# Mutating a nanobody against a DUF1059 domain-containing protein

The target is a DUF1059 domain-containing protein: MKSMTCKQLGGACDFEFQADTFEEIAELSKQHGMEMYQQQEPAHLDAMAKMQELMKDPAAMQVWYNNKKREFDES

Starting nanobody, numbered sequentially along the chain: QVQLQESGGGLVQAGSSLRLACAATGSTDGIKRMGWYRQAPGKQRGMVAIISDGGNTNYADSVKGRFTISRDNAKNTVYLQMNSLKPEDTATYYCHAIQILSNRTSMRINSYWGQGTQVTVSS

This is the structural model for those sequences.
Amino acid sequence: MKSMTCKQLGGACDFEFQADTFEEIAELSKQHGMEMYQQQEPAHLDAMAKMQELMKDPAAMQVWYNNKKREFDES
Amino acid sequence: QVQLQESGGGLVQAGSSLRLACAATGSTDGIKRMGWYRQAPGKQRGMVAIISDGGNTNYADSVKGRFTISRDNAKNTVYLQMNSLKPEDTATYYCHAIQILSNRTSMRINSYWGQGTQVTVSS
Repeated sequence: MKSMTCKQLGGACDFEFQADTFEEIAELSKQHGMEMYQQQEPAHLDAMAKMQELMKDPAAMQVWYNNKKREFDES
Repeated sequence: QVQLQESGGGLVQAGSSLRLACAATGSTDGIKRMGWYRQAPGKQRGMVAIISDGGNTNYADSVKGRFTISRDNAKNTVYLQMNSLKPEDTATYYCHAIQILSNRTSMRINSYWGQGTQVTVSS
């Protein structure tokens, strides 16, 4: 069981996600992001806009993903 | 801790039906999804059908229209009704559950698997 925070994954807060795999961490992070979007929380909306810009470049998105998976694996 | 127990497998002829059941026991609060996966010899384990706690379902293309997943929330039990069975449906069928536990500052996801039940469909 390992953990990462919303901020570690490009979000805006210290909310913690706990899982055995990085793919499960990403699933929890997505659920949290959708909840923050529903609330129109300004810091998370800003973070989501930056992530959407990153996602326009598949190579940059792959680098980001690999770096976060490495952070999870080394934690 | 969540325990998953499958039942209902067996040997049947093509065209027959079977109904699988999977009961979740133990600390079952927070179960968000349950479903069925299958693995035939030499193949990867693959999704067959999943159902959320809200009742939304998703099926593998190979079983759409023949298999129906349902859930009894009061009993934490899911069922897989398998109609018009084909020899290619032969596999070990595994129950799977995803539990999400949360509080004000964190979320935790747990994944549980049953031991599997064999379904064999002869031509």

Every structure here, and every verdict on whether a mutation helps or hurts binding, is computed rather than measured.

## Glutamine in place of Arg33, tyrosine in place of Arg108

Q: What do these mutations, in the binder's CDR1 and CDR3 loops respectively, do together?

A: They are predicted to destabilize the complex severely. Arg33 forms a salt bridge with target Glu27, and Arg108 lies against target Met1 and Gln18. The variant cannot be placed reliably, and neither mutation can be singled out.

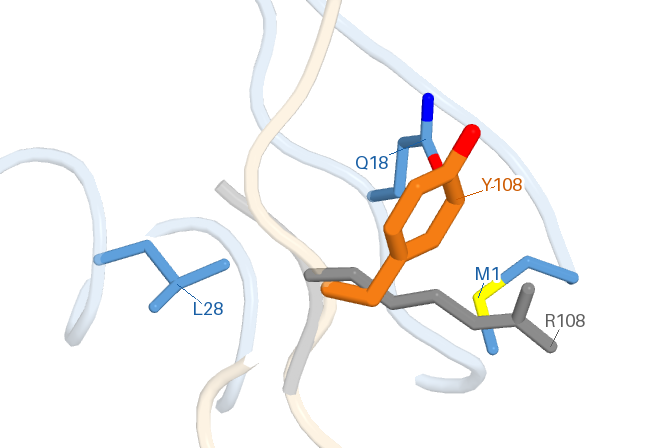
Tyrosine (orange) in place of Arg108 (gray), overlaid on the earlier pose, with target Met1, Gln18 and Leu28 (blue). The close-ups each come from a single predicted structure, whose polar contacts are dashed; some don't hold up in repeat predictions, and the text doesn't count them.

## Asparagine in place of Ile109, phenylalanine in place of Ser111

Q: How does this CDR3 pair fare?

A: It is expected to reduce affinity sharply, leaving no dependable pose. Ile109 hydrogen-bonds to target Gln18, backbone to backbone, and rests against Ala19, Glu24 and Leu28; Ser111 only grazes target Glu24. Polar asparagine may suit the greasy Leu28 poorly, though phenylalanine could also be responsible.

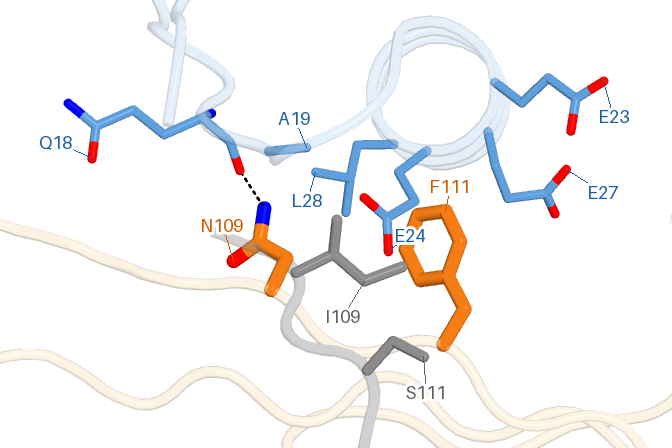
Asparagine and phenylalanine in place of Ile109 and Ser111, with target Ala19, Glu24 and Leu28.

## Leucine in place of Ile109

Q: Does exchanging isomers matter here?

A: Yes, leucine is predicted to stabilize the complex, and this variant becomes the incumbent, the design that later mutations build on. It keeps the backbone bond to target Gln18 and the packing against Glu24 and Leu28, but loses Ala19. Branching farther from the backbone may fit more comfortably, though no new contact explains the gain.

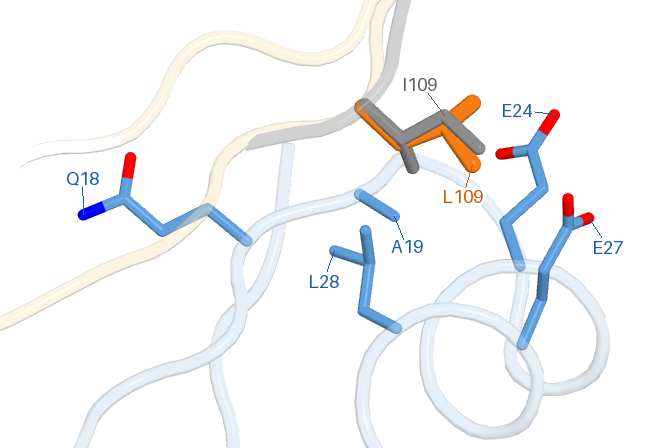
Leucine in place of Ile109, with target Gln18, Ala19, Glu24 and Leu28.

## Phenylalanine in place of Leu109, threonine in place of Ser111

Q: What comes of enlarging both side chains?

A: Predicted affinity is about the same, so the incumbent stays. Phenylalanine retains leucine's contacts and adds target Ala19 and Glu27, while threonine hydrogen-bonds to target Glu24. More contacts need not make a better design.

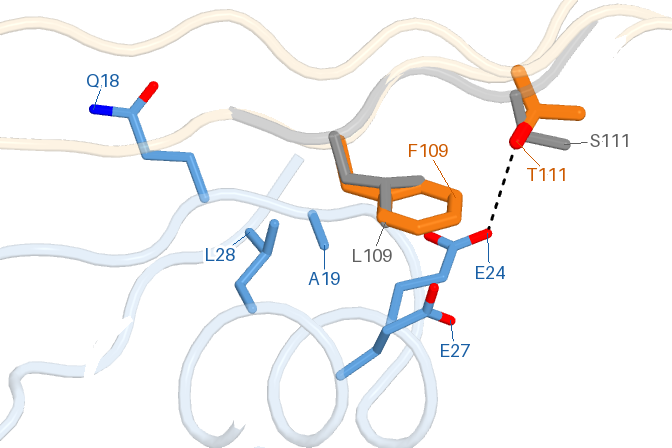
Phenylalanine and threonine in place of Leu109 and Ser111, with target Ala19, Glu24, Glu27 and Leu28.

## Isoleucine in place of Arg33

Q: What if this CDR1 position turns hydrophobic?

A: The mutation is predicted to destabilize the complex greatly, and no trustworthy arrangement emerges. Isoleucine cannot reproduce arginine's salt bridge to target Glu27, which suggests that the charge pair helps anchor the binder.

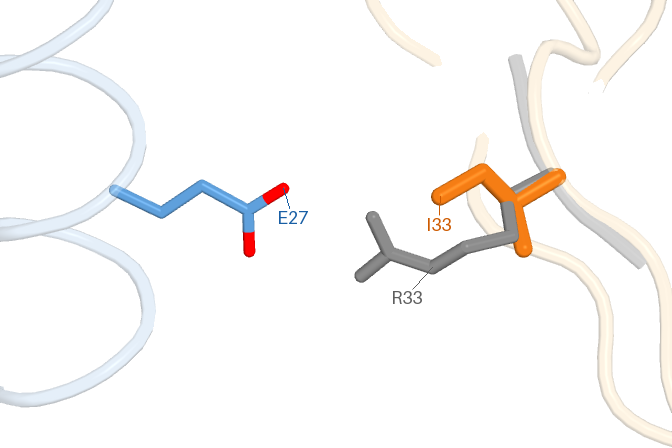
Isoleucine in place of Arg33, overlaid on the earlier pose, with target Glu27.

## Aspartate in place of Met107

Q: How does an acid fare in mid-CDR3?

A: It is expected to reduce affinity drastically, and the binder's placement becomes uncertain. Met107 nestles against target Phe15, Leu28 and Gln31 while its backbone pairs with Glu16 and Gln18. Short, charged aspartate probably cannot fill this largely nonpolar site and is costly to strip of water.

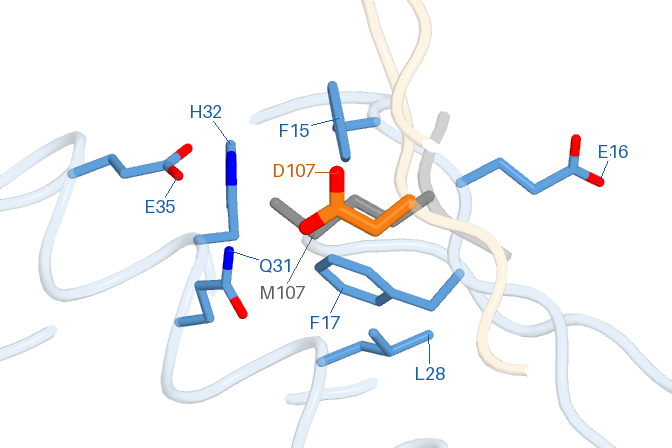
Aspartate in place of Met107, overlaid on the earlier pose, with target Phe15, Leu28 and Gln31.

## Lysine in place of Arg108

Q: What happens when one positive residue replaces another?

A: Lysine is predicted to destabilize the complex severely, with no convincing pose. Charge alone seems insufficient: arginine's flat guanidinium group may lie against target Met1 and Gln18 in a way lysine cannot.

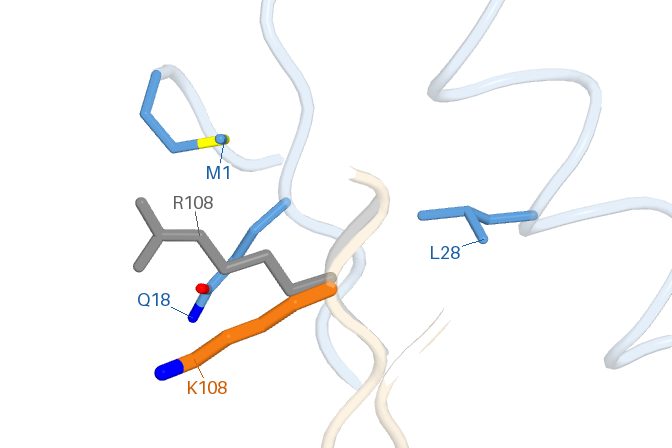
Lysine in place of Arg108, overlaid on the earlier pose, with target Met1, Gln18 and Leu28.

## Methionine in place of Arg108

Q: How does a long, neutral side chain do here?

A: It is expected to reduce affinity. Methionine still meets target Met1 and Gln18, but the salt bridge between binder Arg33 and target Glu27 disappears, so the cost may arise elsewhere in the interface.

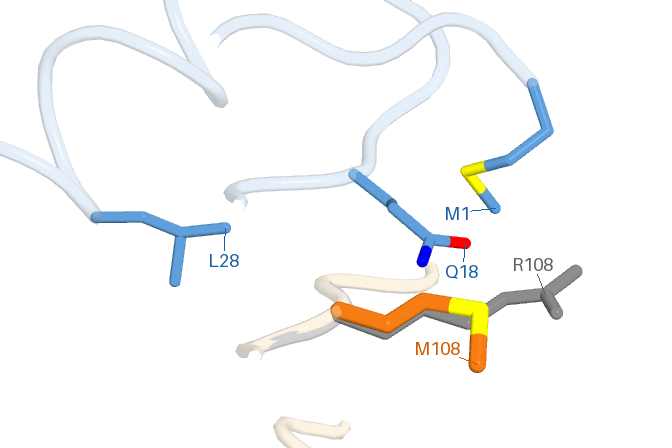
Methionine in place of Arg108, with target Met1, Gln18 and Leu28.

## Glycine in place of Arg33, leucine in place of Ser111

Q: What follows from removing one side chain and enlarging another?

A: The pair is predicted to destabilize the complex greatly, and the variant has no reliable placement. Glycine cannot bridge to target Glu27, and leucine puts a nonpolar group where serine skims the target's acidic Glu24. Either could contribute, although the earlier isoleucine variant suggests that losing Arg33 is enough.

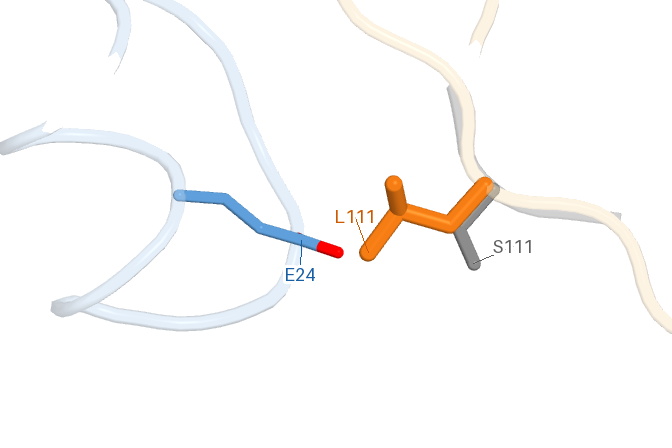
Leucine in place of Ser111, overlaid on the earlier pose, with target Glu24.

## Tryptophan in place of Arg104

Q: What does a large aromatic do at this CDR3 position?

A: Tryptophan is expected to reduce affinity steeply, and no credible pose is found. Arg104 only brushes target Phe15, so its contacts do not explain the loss.

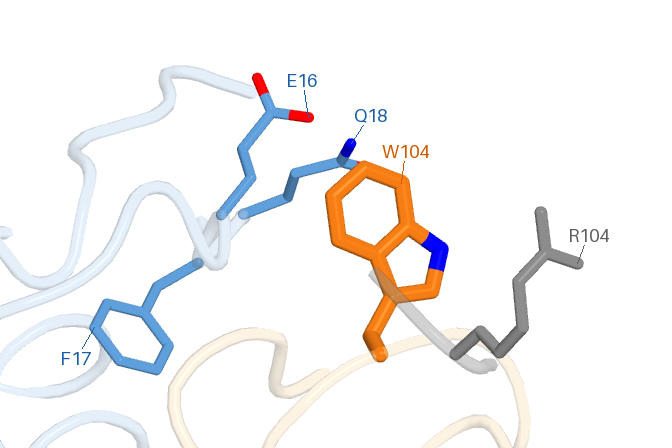
Tryptophan in place of Arg104, overlaid on the earlier pose, with target Glu16, Phe17 and Gln18.

## Lysine in place of Thr105, methionine in place of Ser106

Q: What if these CDR3 neighbours both lengthen?

A: Together they are predicted to stabilize the complex, and both join Leu109 in the incumbent. Position 105 keeps its backbone bond to target Glu16, while methionine extends serine's packing from target Glu16 to Gln18 as well. That broader contact may help, as may lysine's charge near an acidic surface; their effects are not separated.

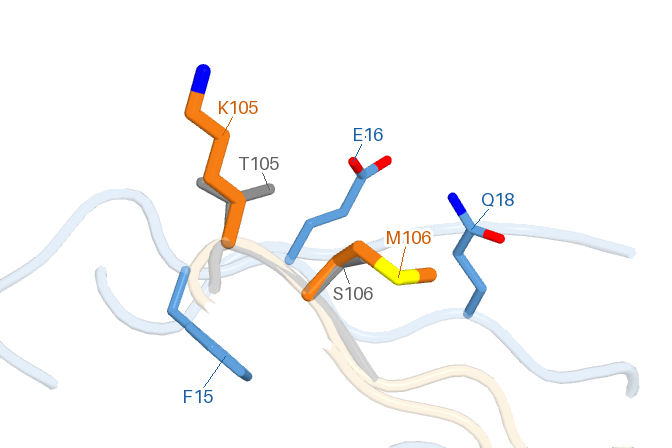
Lysine and methionine in place of Thr105 and Ser106, with target Phe15, Glu16 and Gln18.

## Isoleucine in place of Leu109

Q: How does the original residue fare in this new background?

A: Restoring it is expected to reduce affinity, even though it regains target Ala19 and keeps the other contacts. Leucine is thus preferred in both backgrounds, presumably for its shape.

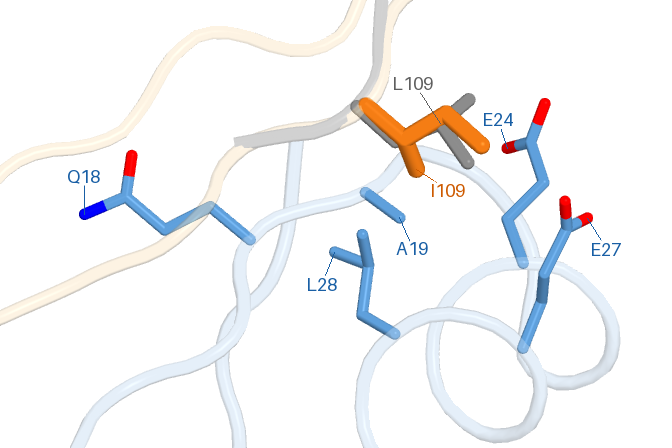
Isoleucine in place of Leu109, with target Gln18, Ala19, Glu24 and Leu28.

## Arginine in place of Lys105

Q: Does the kind of positive group matter here?

A: The mutation is predicted to leave stability essentially unchanged, and lysine stays. Both residues bond to target Glu16 through the backbone, which plausibly makes them interchangeable.

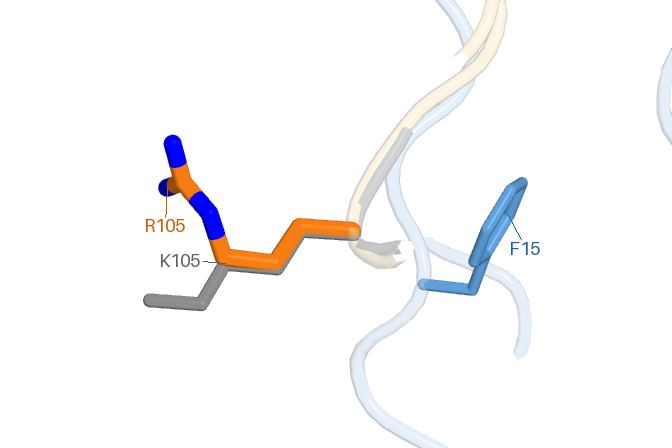
Arginine in place of Lys105, with target Phe15.

## Lysine in place of Ser111

Q: What does a positive charge do late in CDR3?

A: It is expected to enhance affinity, and Lys111 enters the incumbent. Where serine scarcely reaches target Glu24, lysine lies against both Asp20 and Glu24 and forms salt bridges with them. Its length and charge appear well matched to this acidic patch.

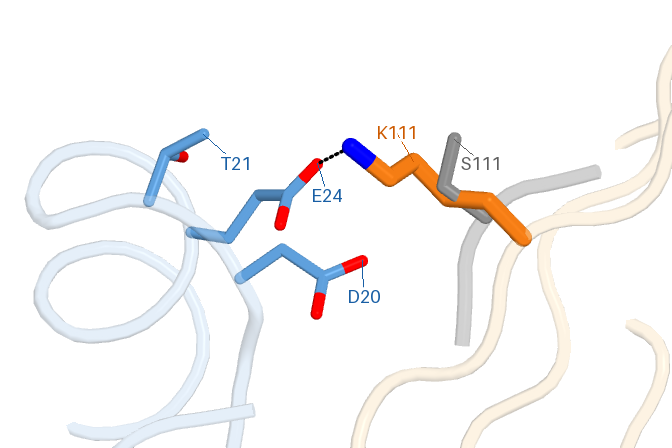
Lysine in place of Ser111, with target Asp20, Thr21 and Glu24.

## Leucine in place of Arg108

Q: How does a branched hydrophobic residue compare with arginine?

A: Leucine is predicted to destabilize the complex. It still touches target Met1 and Gln18, and binder Met107 even gains target His32, so the contacts offer no clear explanation.

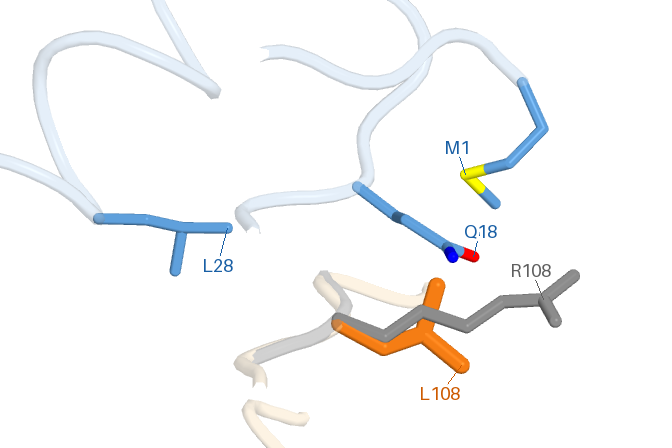
Leucine in place of Arg108, with target Met1, Gln18 and Leu28.

## Tryptophan in place of Asn110

Q: What does extra bulk do at this CDR3 position?

A: This mutation is expected to reduce affinity. Tryptophan settles against target Met1, which asparagine hardly reaches, but the added contact apparently fails to offset some other cost.

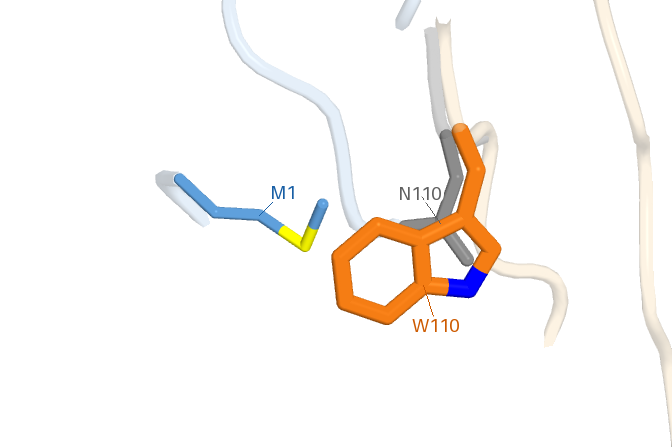
Tryptophan in place of Asn110, with target Met1.

## Glutamine in place of Arg104, tyrosine in place of Arg108

Q: What if both CDR3 arginines become neutral?

A: The pair is predicted to destabilize the complex. Glutamine, like arginine, only grazes target Phe15, while tyrosine keeps target Gln18 but loses Met1. Lost packing or weaker attraction to the acidic target could be responsible, and neither mutation is tested alone.

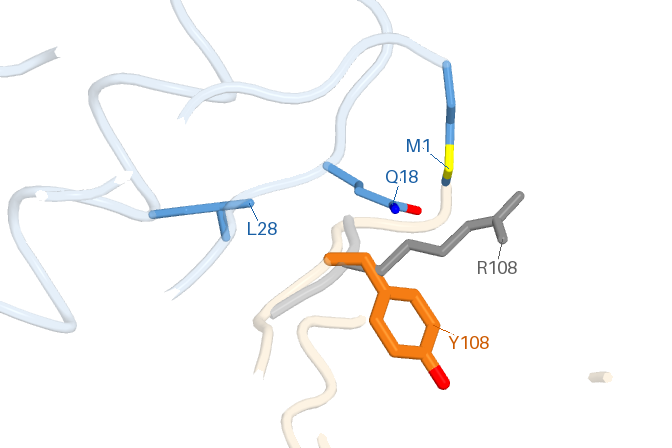
Tyrosine in place of Arg108, with target Met1, Gln18 and Leu28.

## The final design and what the target wants

The best design overall is: QVQLQESGGGLVQAGSSLRLACAATGSTDGIKRMGWYRQAPGKQRGMVAIISDGGNTNYADSVKGRFTISRDNAKNTVYLQMNSLKPEDTATYYCHAIQILSNRKMMRLNKYWGQGTQVTVSS

It carries Lys105, Met106, Leu109 and Lys111, which together are expected to enhance affinity greatly over the start. Confidence in its modelled interface is moderate.

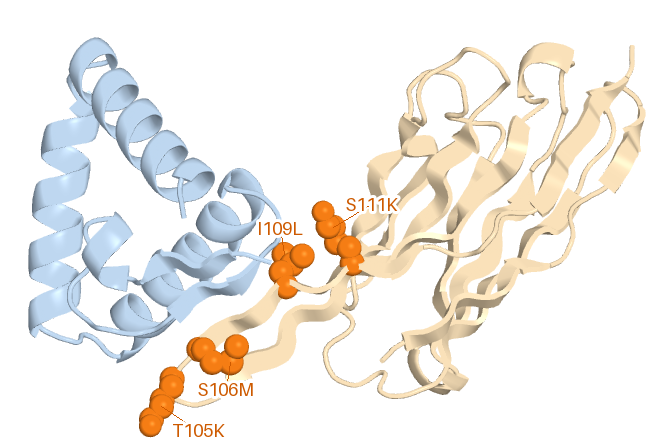
The final complex, with the target pale blue, the binder pale orange and the side chains that differ from the start as orange spheres.

The predictions favor a CDR3 whose backbone, at positions 105, 107 and 109, pairs with the target strand bearing Glu16 and Gln18. Hydrophobic Met107 and Leu109, alongside the untested Ile100, cover Leu28 on the target helix, with leucine preferred to isoleucine at 109. Positive side chains suit the target's acids: Arg33 for Glu27, and Lys111 for Asp20 and Glu24. Lysine or arginine at 105 is favored in combination with Met106, and arginine at 108 outperforms every replacement tried.

They disfavor removing Arg33, putting aspartate at 107, treating lysine as equivalent to Arg108, and introducing tryptophan at 104 or 110. Asparagine at 109 with phenylalanine at 111 is also a combination to avoid.